Side-chain substitutions in a nanobody directed against a RelE/ParE family toxin

The target was a type II toxin-antitoxin system RelE/ParE family toxin from Alphaproteobacteria.

Target sequence: MATVVFTPAAEREVDDLHAWISQRAGERIADAFVERIVSYCLGFSTFPERGRKRDDLLPGLRTIGFERRVTIAFVIDGDLVSIEGVFYGGRDFERKTSVNE

Starting nanobody, numbered sequentially along the chain: EVQLQASGGGFVQPGGSLRLSCAASGATSDDYVMGWFRQAPGKEREFVSAIRMDEGGTHYYADSVKGRFTISRDNSKNTVYLQMNSLRAEDTATYYCAWGENFLALLEEPYWGQGTQVTVSS

The predicted pose of the binder on its target:
Amino acid sequence: MATVVFTPAAEREVDDLHAWISQRAGERIADAFVERIVSYCLGFSTFPERGRKRDDLLPGLRTIGFERRVTIAFVIDGDLVSIEGVFYGGRDFERKTSVNE
Amino acid sequence: EVQLQASGGGFVQPGGSLRLSCAASGATSDDYVMGWFRQAPGKEREFVSAIRMDEGGTHYYADSVKGRFTISRDNSKNTVYLQMNSLRAEDTATYYCAWGENFLALLEEPYWGQGTQVTVSS
């Protein structure tokens, strides 16, 4: 069973999404939506080899969609699954998933 | 190219009820979200309620309407309904049906229907 962690960048992206939803639909709805995203990511601890391989963007990178408008970028490294990014909307996640951005 | 037809607005006294409906056409998927926003004079348009048209019918309510409004759907007609009970003067607004490919799209850039006026007054 793999350990799932969020990078600081991914945590910030989740916080930004929470704020965005909260402004539009209220904090209770934002809390629930973010909880679903986090729970979905934590589920990668079992069967982490999911989504689409994107070694073209970053060695070891995978992406998977959540409700079609959120893209989750993650890397599997042994027993570690690192959530590298959580991207919302039509933003170009390819530009955002480069290392050290 | 999603087109929305909303109806069911009107004039009602405080404590009364109204039911709005909105039918969608031109959707290319069976998995989408429909909902309602409202705009009172001099205020910004605000979220009211939404329902996912696929799977378990996940639904959402703004805190100001939770417990009083009920959203429902008829997938065979691509139609959503908003049952508005225990109406108050502050519910007076133009109500807009909205369509999005998912909940976030509904909040960001929905397809909008025509507004329908709801007026709650003595």

All structures and binding effects described here were computed rather than measured.

With Ser29→Phe/Leu104→Ala/Glu108→Phe engineered into the binder, the target was predicted to find it a far looser partner than the starting design, which served as the template. In that template, Leu104 of CDR3 lay among the target's Leu17, Ile21, Phe33, Arg69 and Tyr88. Glu108 rested against the target's Trp20, hydrogen-bonded to its Tyr88 and formed a salt bridge with its Arg69, while Ser29 of CDR1 only grazed its Arg68. The variant could not be placed reliably. Alanine would leave a hydrophobic space unfilled and phenylalanine cannot pair with a charge, but the effects could not be separated.

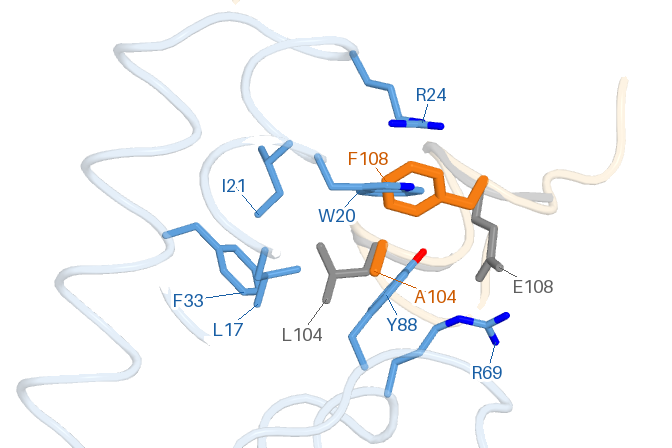
Leu104→Ala/Glu108→Phe laid onto the template's pose near target Trp20, Phe33, Arg69 and Tyr88, with old side chains in gray, new ones in orange and target residues in blue. Dashes in these pictures mark polar contacts in a single prediction; some don't hold up in repeat predictions, and the text doesn't count them.

The binder carrying Glu109→Tyr was a much weaker predicted hit than the template. Glu109, in CDR3, had formed a salt bridge with Arg69 in a loop of the target. Tyrosine removed the negative charge and added a bulky ring, and no dependable binding arrangement emerged.

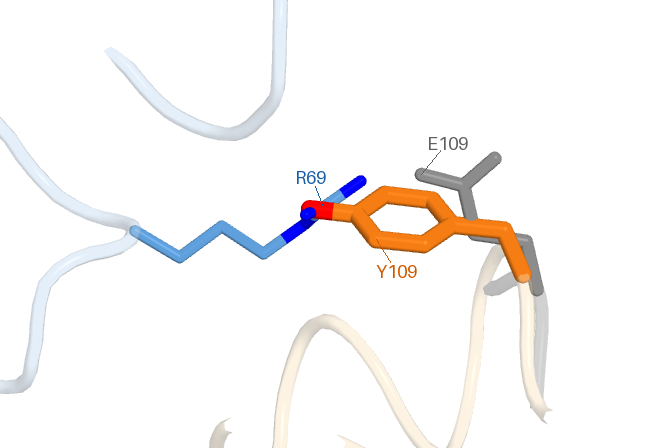
Glu109→Tyr laid onto the template's pose beside target Arg69.

Introduced into the binder, Glu109→Trp gave a computed affinity that was severely compromised. Again the complex could not be modelled with confidence. Aromatic rings can stack against arginine, but neither ring tried here appeared to replace the ion pair with the target's Arg69. Lost charge, added bulk or both may have been responsible.

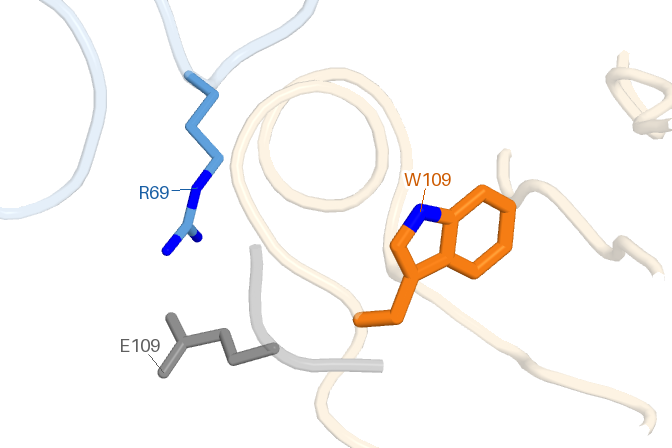
Glu109→Trp laid onto the template's pose beside target Arg69.

For Asp31→Glu/Ala105→Gln/Glu108→Gln, the predicted verdict on binding was a steep decline. Asp31 of CDR1 had held the target's Arg68 through a salt bridge and a backbone hydrogen bond, and Ala105 of CDR3 had touched its Arg69. No reliable pose was found. Glutamine at position 108 kept the shape of glutamate without the charge that attracted the target's Arg69, a plausible cost that this combination did not isolate.

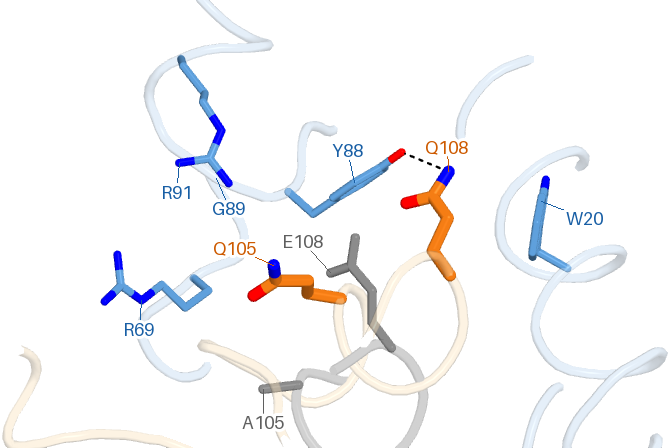
Ala105→Gln/Glu108→Gln with target Trp20, Arg69 and Tyr88.

Once Asp31→Glu/Arg52→Lys/Leu104→Pro was built in, the target was expected to hold the binder far more loosely. Arg52 of CDR2 had formed a salt bridge with the target's Glu67, and the backbone of Leu104 had hydrogen-bonded to its Tyr88. The variant's placement was uncertain. The first two substitutions preserved charge while altering reach, whereas proline removed a branched hydrophobic side chain and constrained the backbone, making it the likeliest suspect.

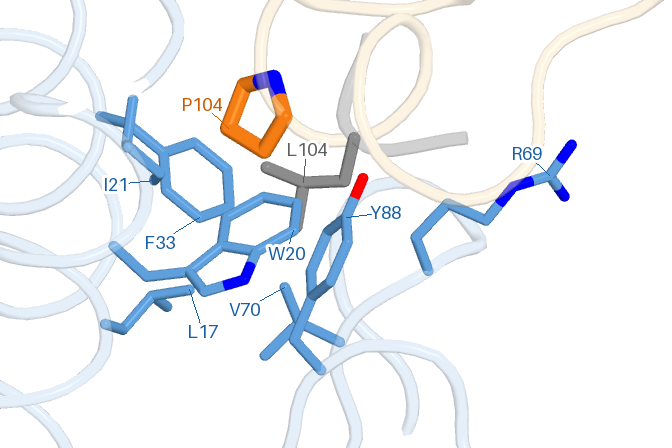
Leu104→Pro with target Leu17, Ile21, Phe33 and Tyr88.

The design with Ser29→Thr was predicted to be a hit comparable to the template. Serine had only brushed the target's Arg68, and threonine made no lasting contact. The nearby salt bridge from the binder's Asp31 to Arg68 also disappeared, without evident cost, suggesting that this edge of the interface was forgiving. The template was kept.

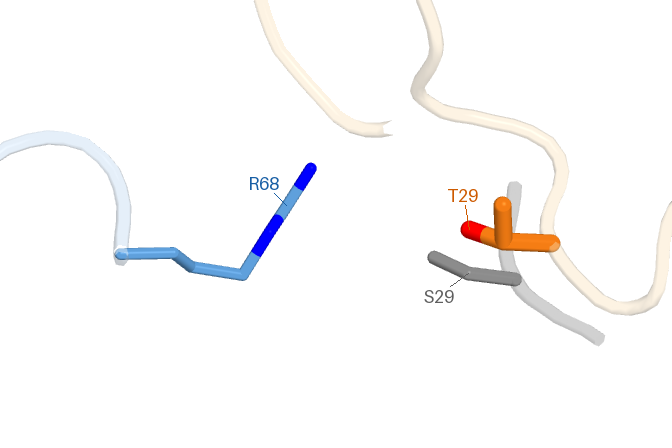
Ser29→Thr beside target Arg68.

Placed in CDR3, Asn102→Met gave an improved predicted affinity. Asparagine had hydrogen-bonded to the backbone of the target's Glu67 and leaned on its Arg69. Methionine gave up that bond and lay against both residues, while the binder's Phe103 lost contact with the target's Phe33. Charged side chains have nonpolar stems, and a flexible methionine may have covered these well enough to outweigh the losses. This design became the template.

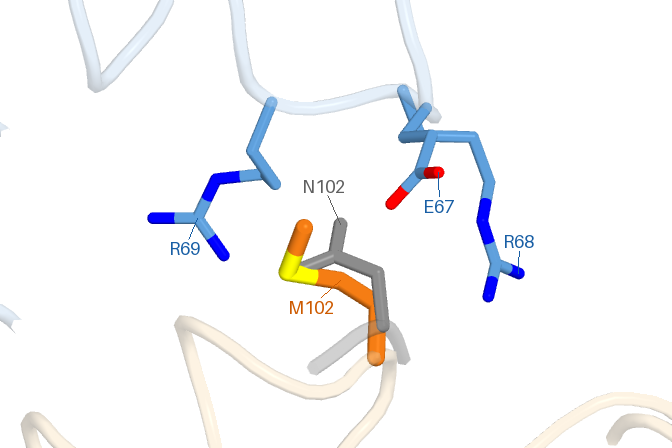
Asn102→Met with target Glu67, Arg68 and Arg69.

The computed verdict on Ala105→Glu was that binding worsened. Alanine had made only glancing contact with the target's Arg69 and Tyr88, whereas glutamate formed a salt bridge with Arg69. The binder's Tyr60 also gained a hydrogen bond to the target's Arg36, and its Met102 and Leu104 gained contacts with the target's Arg68 and Arg69, respectively. However, the binder's Glu101 lost both its salt bridge to Arg69 and its backbone hydrogen bond to Arg68. In this setting, the new ion pair seemed to displace an existing one.

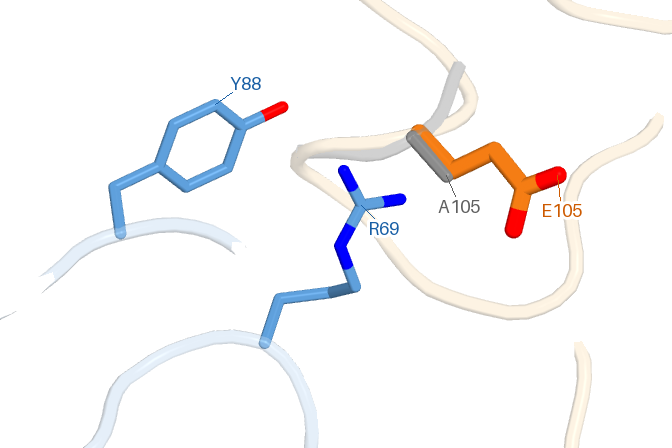
Ala105→Glu with target Arg69 and Tyr88.

With Asp31→Asn/Met102→Asp/Leu107→Glu installed, the binder was predicted to be a much looser partner for the target. Leu107 of CDR3 had nestled against Trp20, Arg24 and Ala25 on the target's helical surface. Glutamate there would bring a charge against a largely nonpolar patch, despite the nearby arginine. The design also removed the charge of Asp31 and the methionine contacts at position 102. It yielded no trustworthy pose, and no single substitution could be blamed.

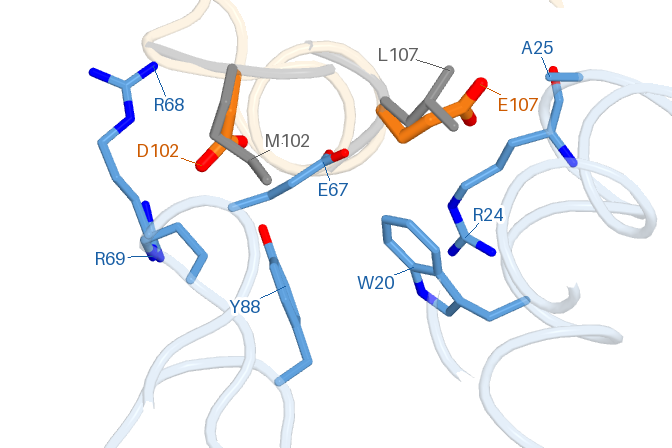
Met102→Asp/Leu107→Glu laid onto the template's pose near target Trp20, Arg24, Ala25, Glu67 and Arg69.

The binder bearing Phe103→Tyr/Leu104→Phe/Leu107→Val was computed to be a far weaker hit than the template. In CDR3, Phe103 had contacted the target's Ile29, Leu104 its Ile21, Phe33 and Tyr88, and Leu107 its Trp20, Arg24 and Ala25. The replacements added a hydroxyl, enlarged one side chain and shortened another, and the complex could no longer be assembled convincingly. Broadly hydrophobic character was apparently insufficient for this surface.

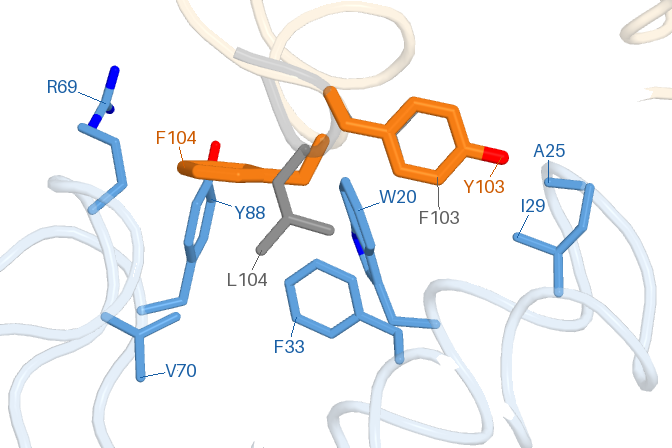
Phe103→Tyr/Leu104→Phe laid onto the template's pose near target Ile29, Phe33 and Tyr88.

Introduced together, Phe103→Ile/Leu104→Ile/Leu107→Glu left the predicted affinity badly compromised. The same hydrophobic contacts were at stake, and the binder again lacked a credible position on the target. Isoleucine branches closer to the backbone than leucine or phenylalanine, so it may have fitted poorly, while glutamate at position 107 risked burying a charge. Their individual costs remained unknown.

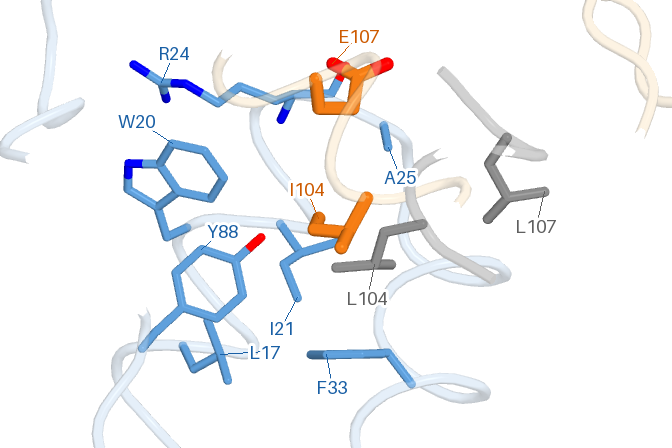
Leu104→Ile/Leu107→Glu with target Trp20, Ile21, Arg24, Phe33 and Tyr88.

For Thr58→Ile/Met102→Asp/Ala105→Glu, the modelled verdict was improved binding. Asp102 lay against the target's Arg68 and Arg69, and both it and Glu105 formed salt bridges with Arg69. In CDR2, Ile58 just reached the target's Arg36, where threonine had made no persistent contact. The binder's Tyr60 gained a hydrogen bond to Arg36 and its Phe103 regained the target's Phe33, although its Glu101 lost the backbone hydrogen bond to Arg68.

Because Ala105→Glu alone had been unfavorable, the gain evidently required one or both of the accompanying substitutions. One interpretation was that Asp102 and Glu105 together complemented the positively charged loop, but a contribution from Ile58 could not be excluded. All three were carried into the new template.

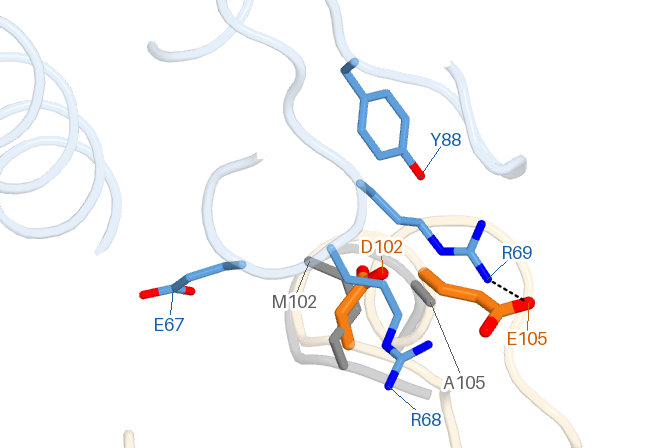
Met102→Asp/Ala105→Glu with target Glu67, Arg68, Arg69 and Tyr88.

With Gly100→Ala engineered into CDR3, the target was expected to find the binder an essentially unchanged partner. Neither residue made sustained contact with the target. The loop seemed to accommodate the extra methyl group without benefiting from it, and the template retained glycine.

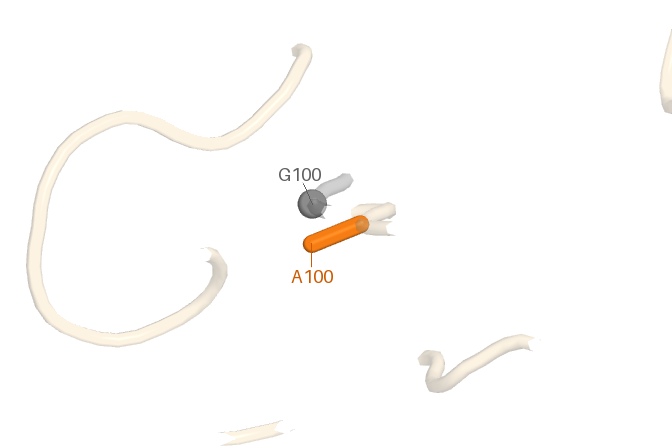
Gly100→Ala, with no target residue close enough to be drawn.

The design containing Leu104→Met was a weaker predicted hit than the template. Methionine kept the contacts with the target's Phe33 and Tyr88 and reached its Leu17, but lost its Ile21 and the backbone hydrogen bond to Tyr88. The binder's Glu108 also ceased to rest against Tyr88. The branched shape of leucine probably seated this part of the loop better than a flexible, unbranched chain.

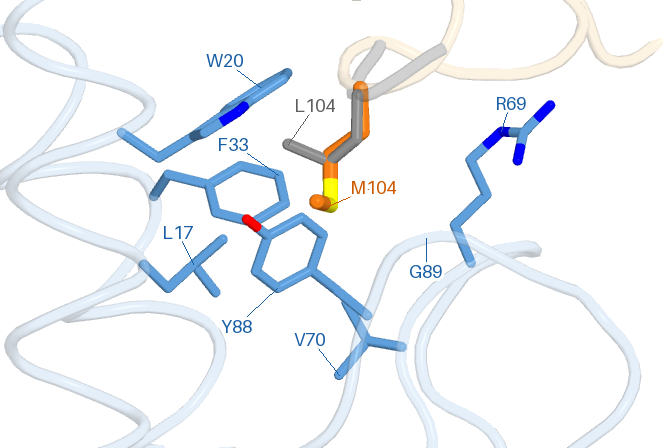
Leu104→Met with target Leu17, Trp20, Phe33 and Tyr88.

Introduced alone, Phe103→Tyr gave a computed affinity that was sharply reduced. Phenylalanine had fitted against the target's Ile29 and Phe33, whereas the tyrosine variant had no well-supported pose. The only chemical difference was a hydroxyl group, which may have been crowded or left without a hydrogen-bonding partner on this nonpolar surface. This substitution might by itself have accounted for the decline of the earlier combination containing it.

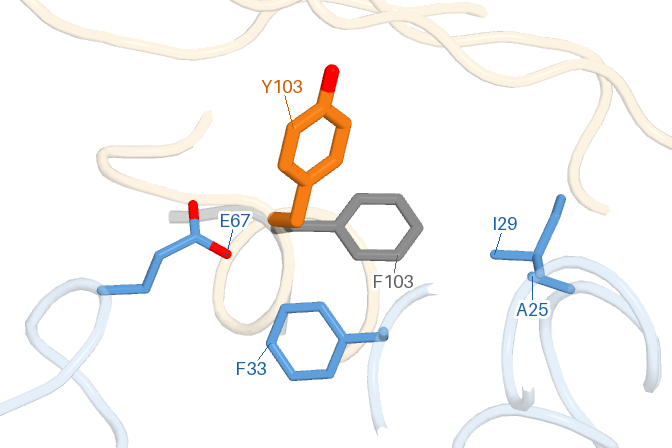
Phe103→Tyr with target Ala25, Ile29, Phe33 and Glu67.

The predicted verdict on Asp31→Glu was that binding held steady. Aspartate had formed a salt bridge with the target's Arg68, and the longer glutamate kept no consistent contact. As with Ser29→Thr, losing this bridge made little difference, perhaps because an exposed ion pair competes with water. Asp31→Glu was therefore an unlikely cause of the earlier declines, although those arose on a different template. Aspartate was retained.

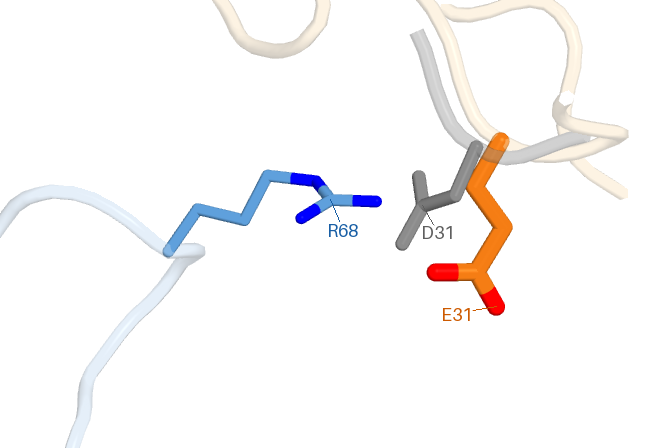
Asp31→Glu beside target Arg68.

When Leu104→Pro alone was built into the binder, the target was predicted to find it a far looser partner. Leucine had bridged the target's Ile21, Phe33 and Tyr88 while hydrogen-bonding to Tyr88 through its backbone. With proline, no binding mode could be trusted. Its ring lacks leucine's reach, removes the backbone NH and restricts the loop's shape, so it probably disturbed the site more thoroughly than methionine had.

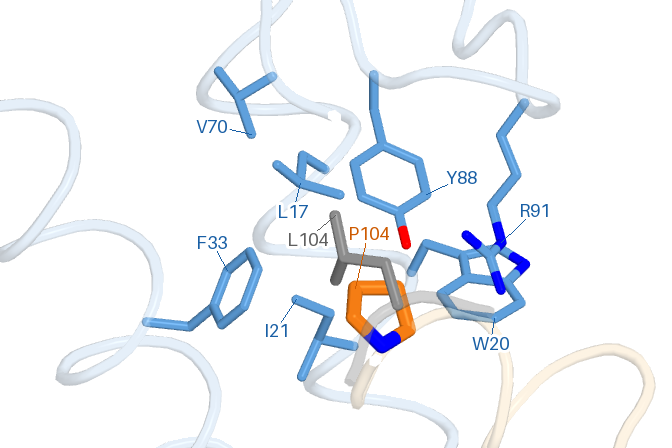
Leu104→Pro with target Leu17, Ile21, Phe33 and Tyr88.

The binder with Val33→Thr was computed to be a stronger hit than the template. Neither side chain at this CDR1 position made regular contact with the target, but the binder's Glu101 recovered its backbone hydrogen bond to the target's Arg68. Threonine resembles valine with a hydroxyl in place of a methyl group, and it may have helped position CDR3, though the contacts did not reveal how. This design became the template.

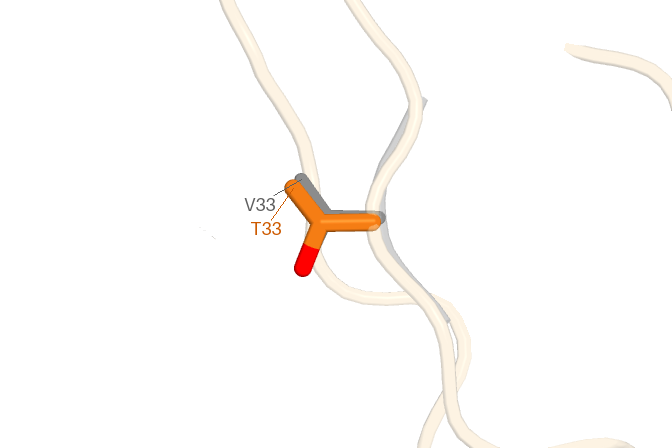
Val33→Thr, with no target residue close enough to be drawn.

Introduced into this template, Asp102→Gly gave a compromised predicted affinity. Aspartate had lain against the target's Arg68 and Arg69 and formed a salt bridge with the latter, whereas glycine merely skimmed Arg68. Together with the methionine result, this suggested that position 102 benefited from a side chain that engaged the target's loop, whether through nonpolar contact or charge. Aspartate was kept.

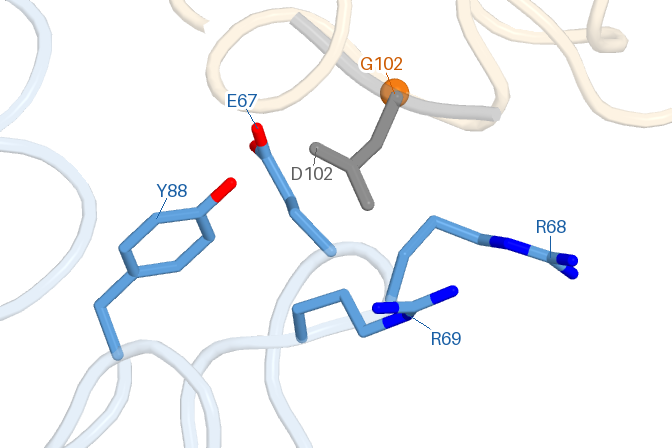
Asp102→Gly with target Glu67, Arg68, Arg69 and Tyr88.

The best design overall carried Val33→Thr/Thr58→Ile/Asn102→Asp/Ala105→Glu. It was predicted to bind far better than the starting nanobody, although its modelled interface was only moderately certain.

Final sequence: EVQLQASGGGFVQPGGSLRLSCAASGATSDDYTMGWFRQAPGKEREFVSAIRMDEGGIHYYADSVKGRFTISRDNSKNTVYLQMNSLRAEDTATYYCAWGEDFLELLEEPYWGQGTQVTVSS

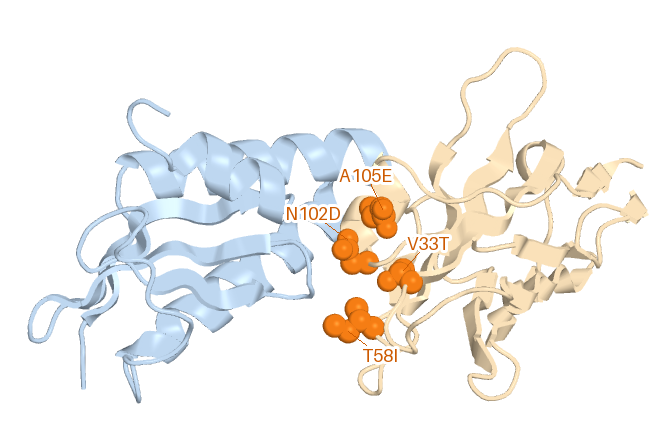
The final complex, with the target in pale blue, the binder in pale orange and side chains that differ from the start as orange spheres.

Against this target, the predictions favored a closely fitting hydrophobic group in CDR3: Phe103 against the target's Ile29 and Phe33, Leu104 against its Ile21, Phe33 and Tyr88, and Leu107 against its Trp20, Arg24 and Ala25. The binder's Glu108 adjoined this group, contacting the target's Trp20 and hydrogen-bonding to its Tyr88. Positions 107 and 108 were changed only in combinations, so their requirements were less certain.

The predictions also favored acidic side chains facing the target's Arg68 and Arg69, supplied by Glu101, Asp102 and Glu105, with Thr33 apparently helping indirectly. Around these, the binder's Arg52 paired with the target's Glu67, Asp63 with its Arg28, and Ile58 and Tyr60 met its Arg36, while Phe47 and Tyr60 covered its Ile29. None of these supporting residues was tested alone. Conservative substitutions at binder positions 29, 31 and 100 were predicted to matter little.

The changes disfavored by the predictions were tyrosine at position 103, methionine or proline at 104, glycine at 102, and glutamate at 105 without its accompanying substitutions. Tyrosine and tryptophan at 109 were also strongly disfavored on the starting template, although Glu109 was no longer a steady contact in the final model. Overall, the predictions favored preserving the shape of the hydrophobic contacts and arranging negative charges around the target's Arg69 so that they did not displace one another.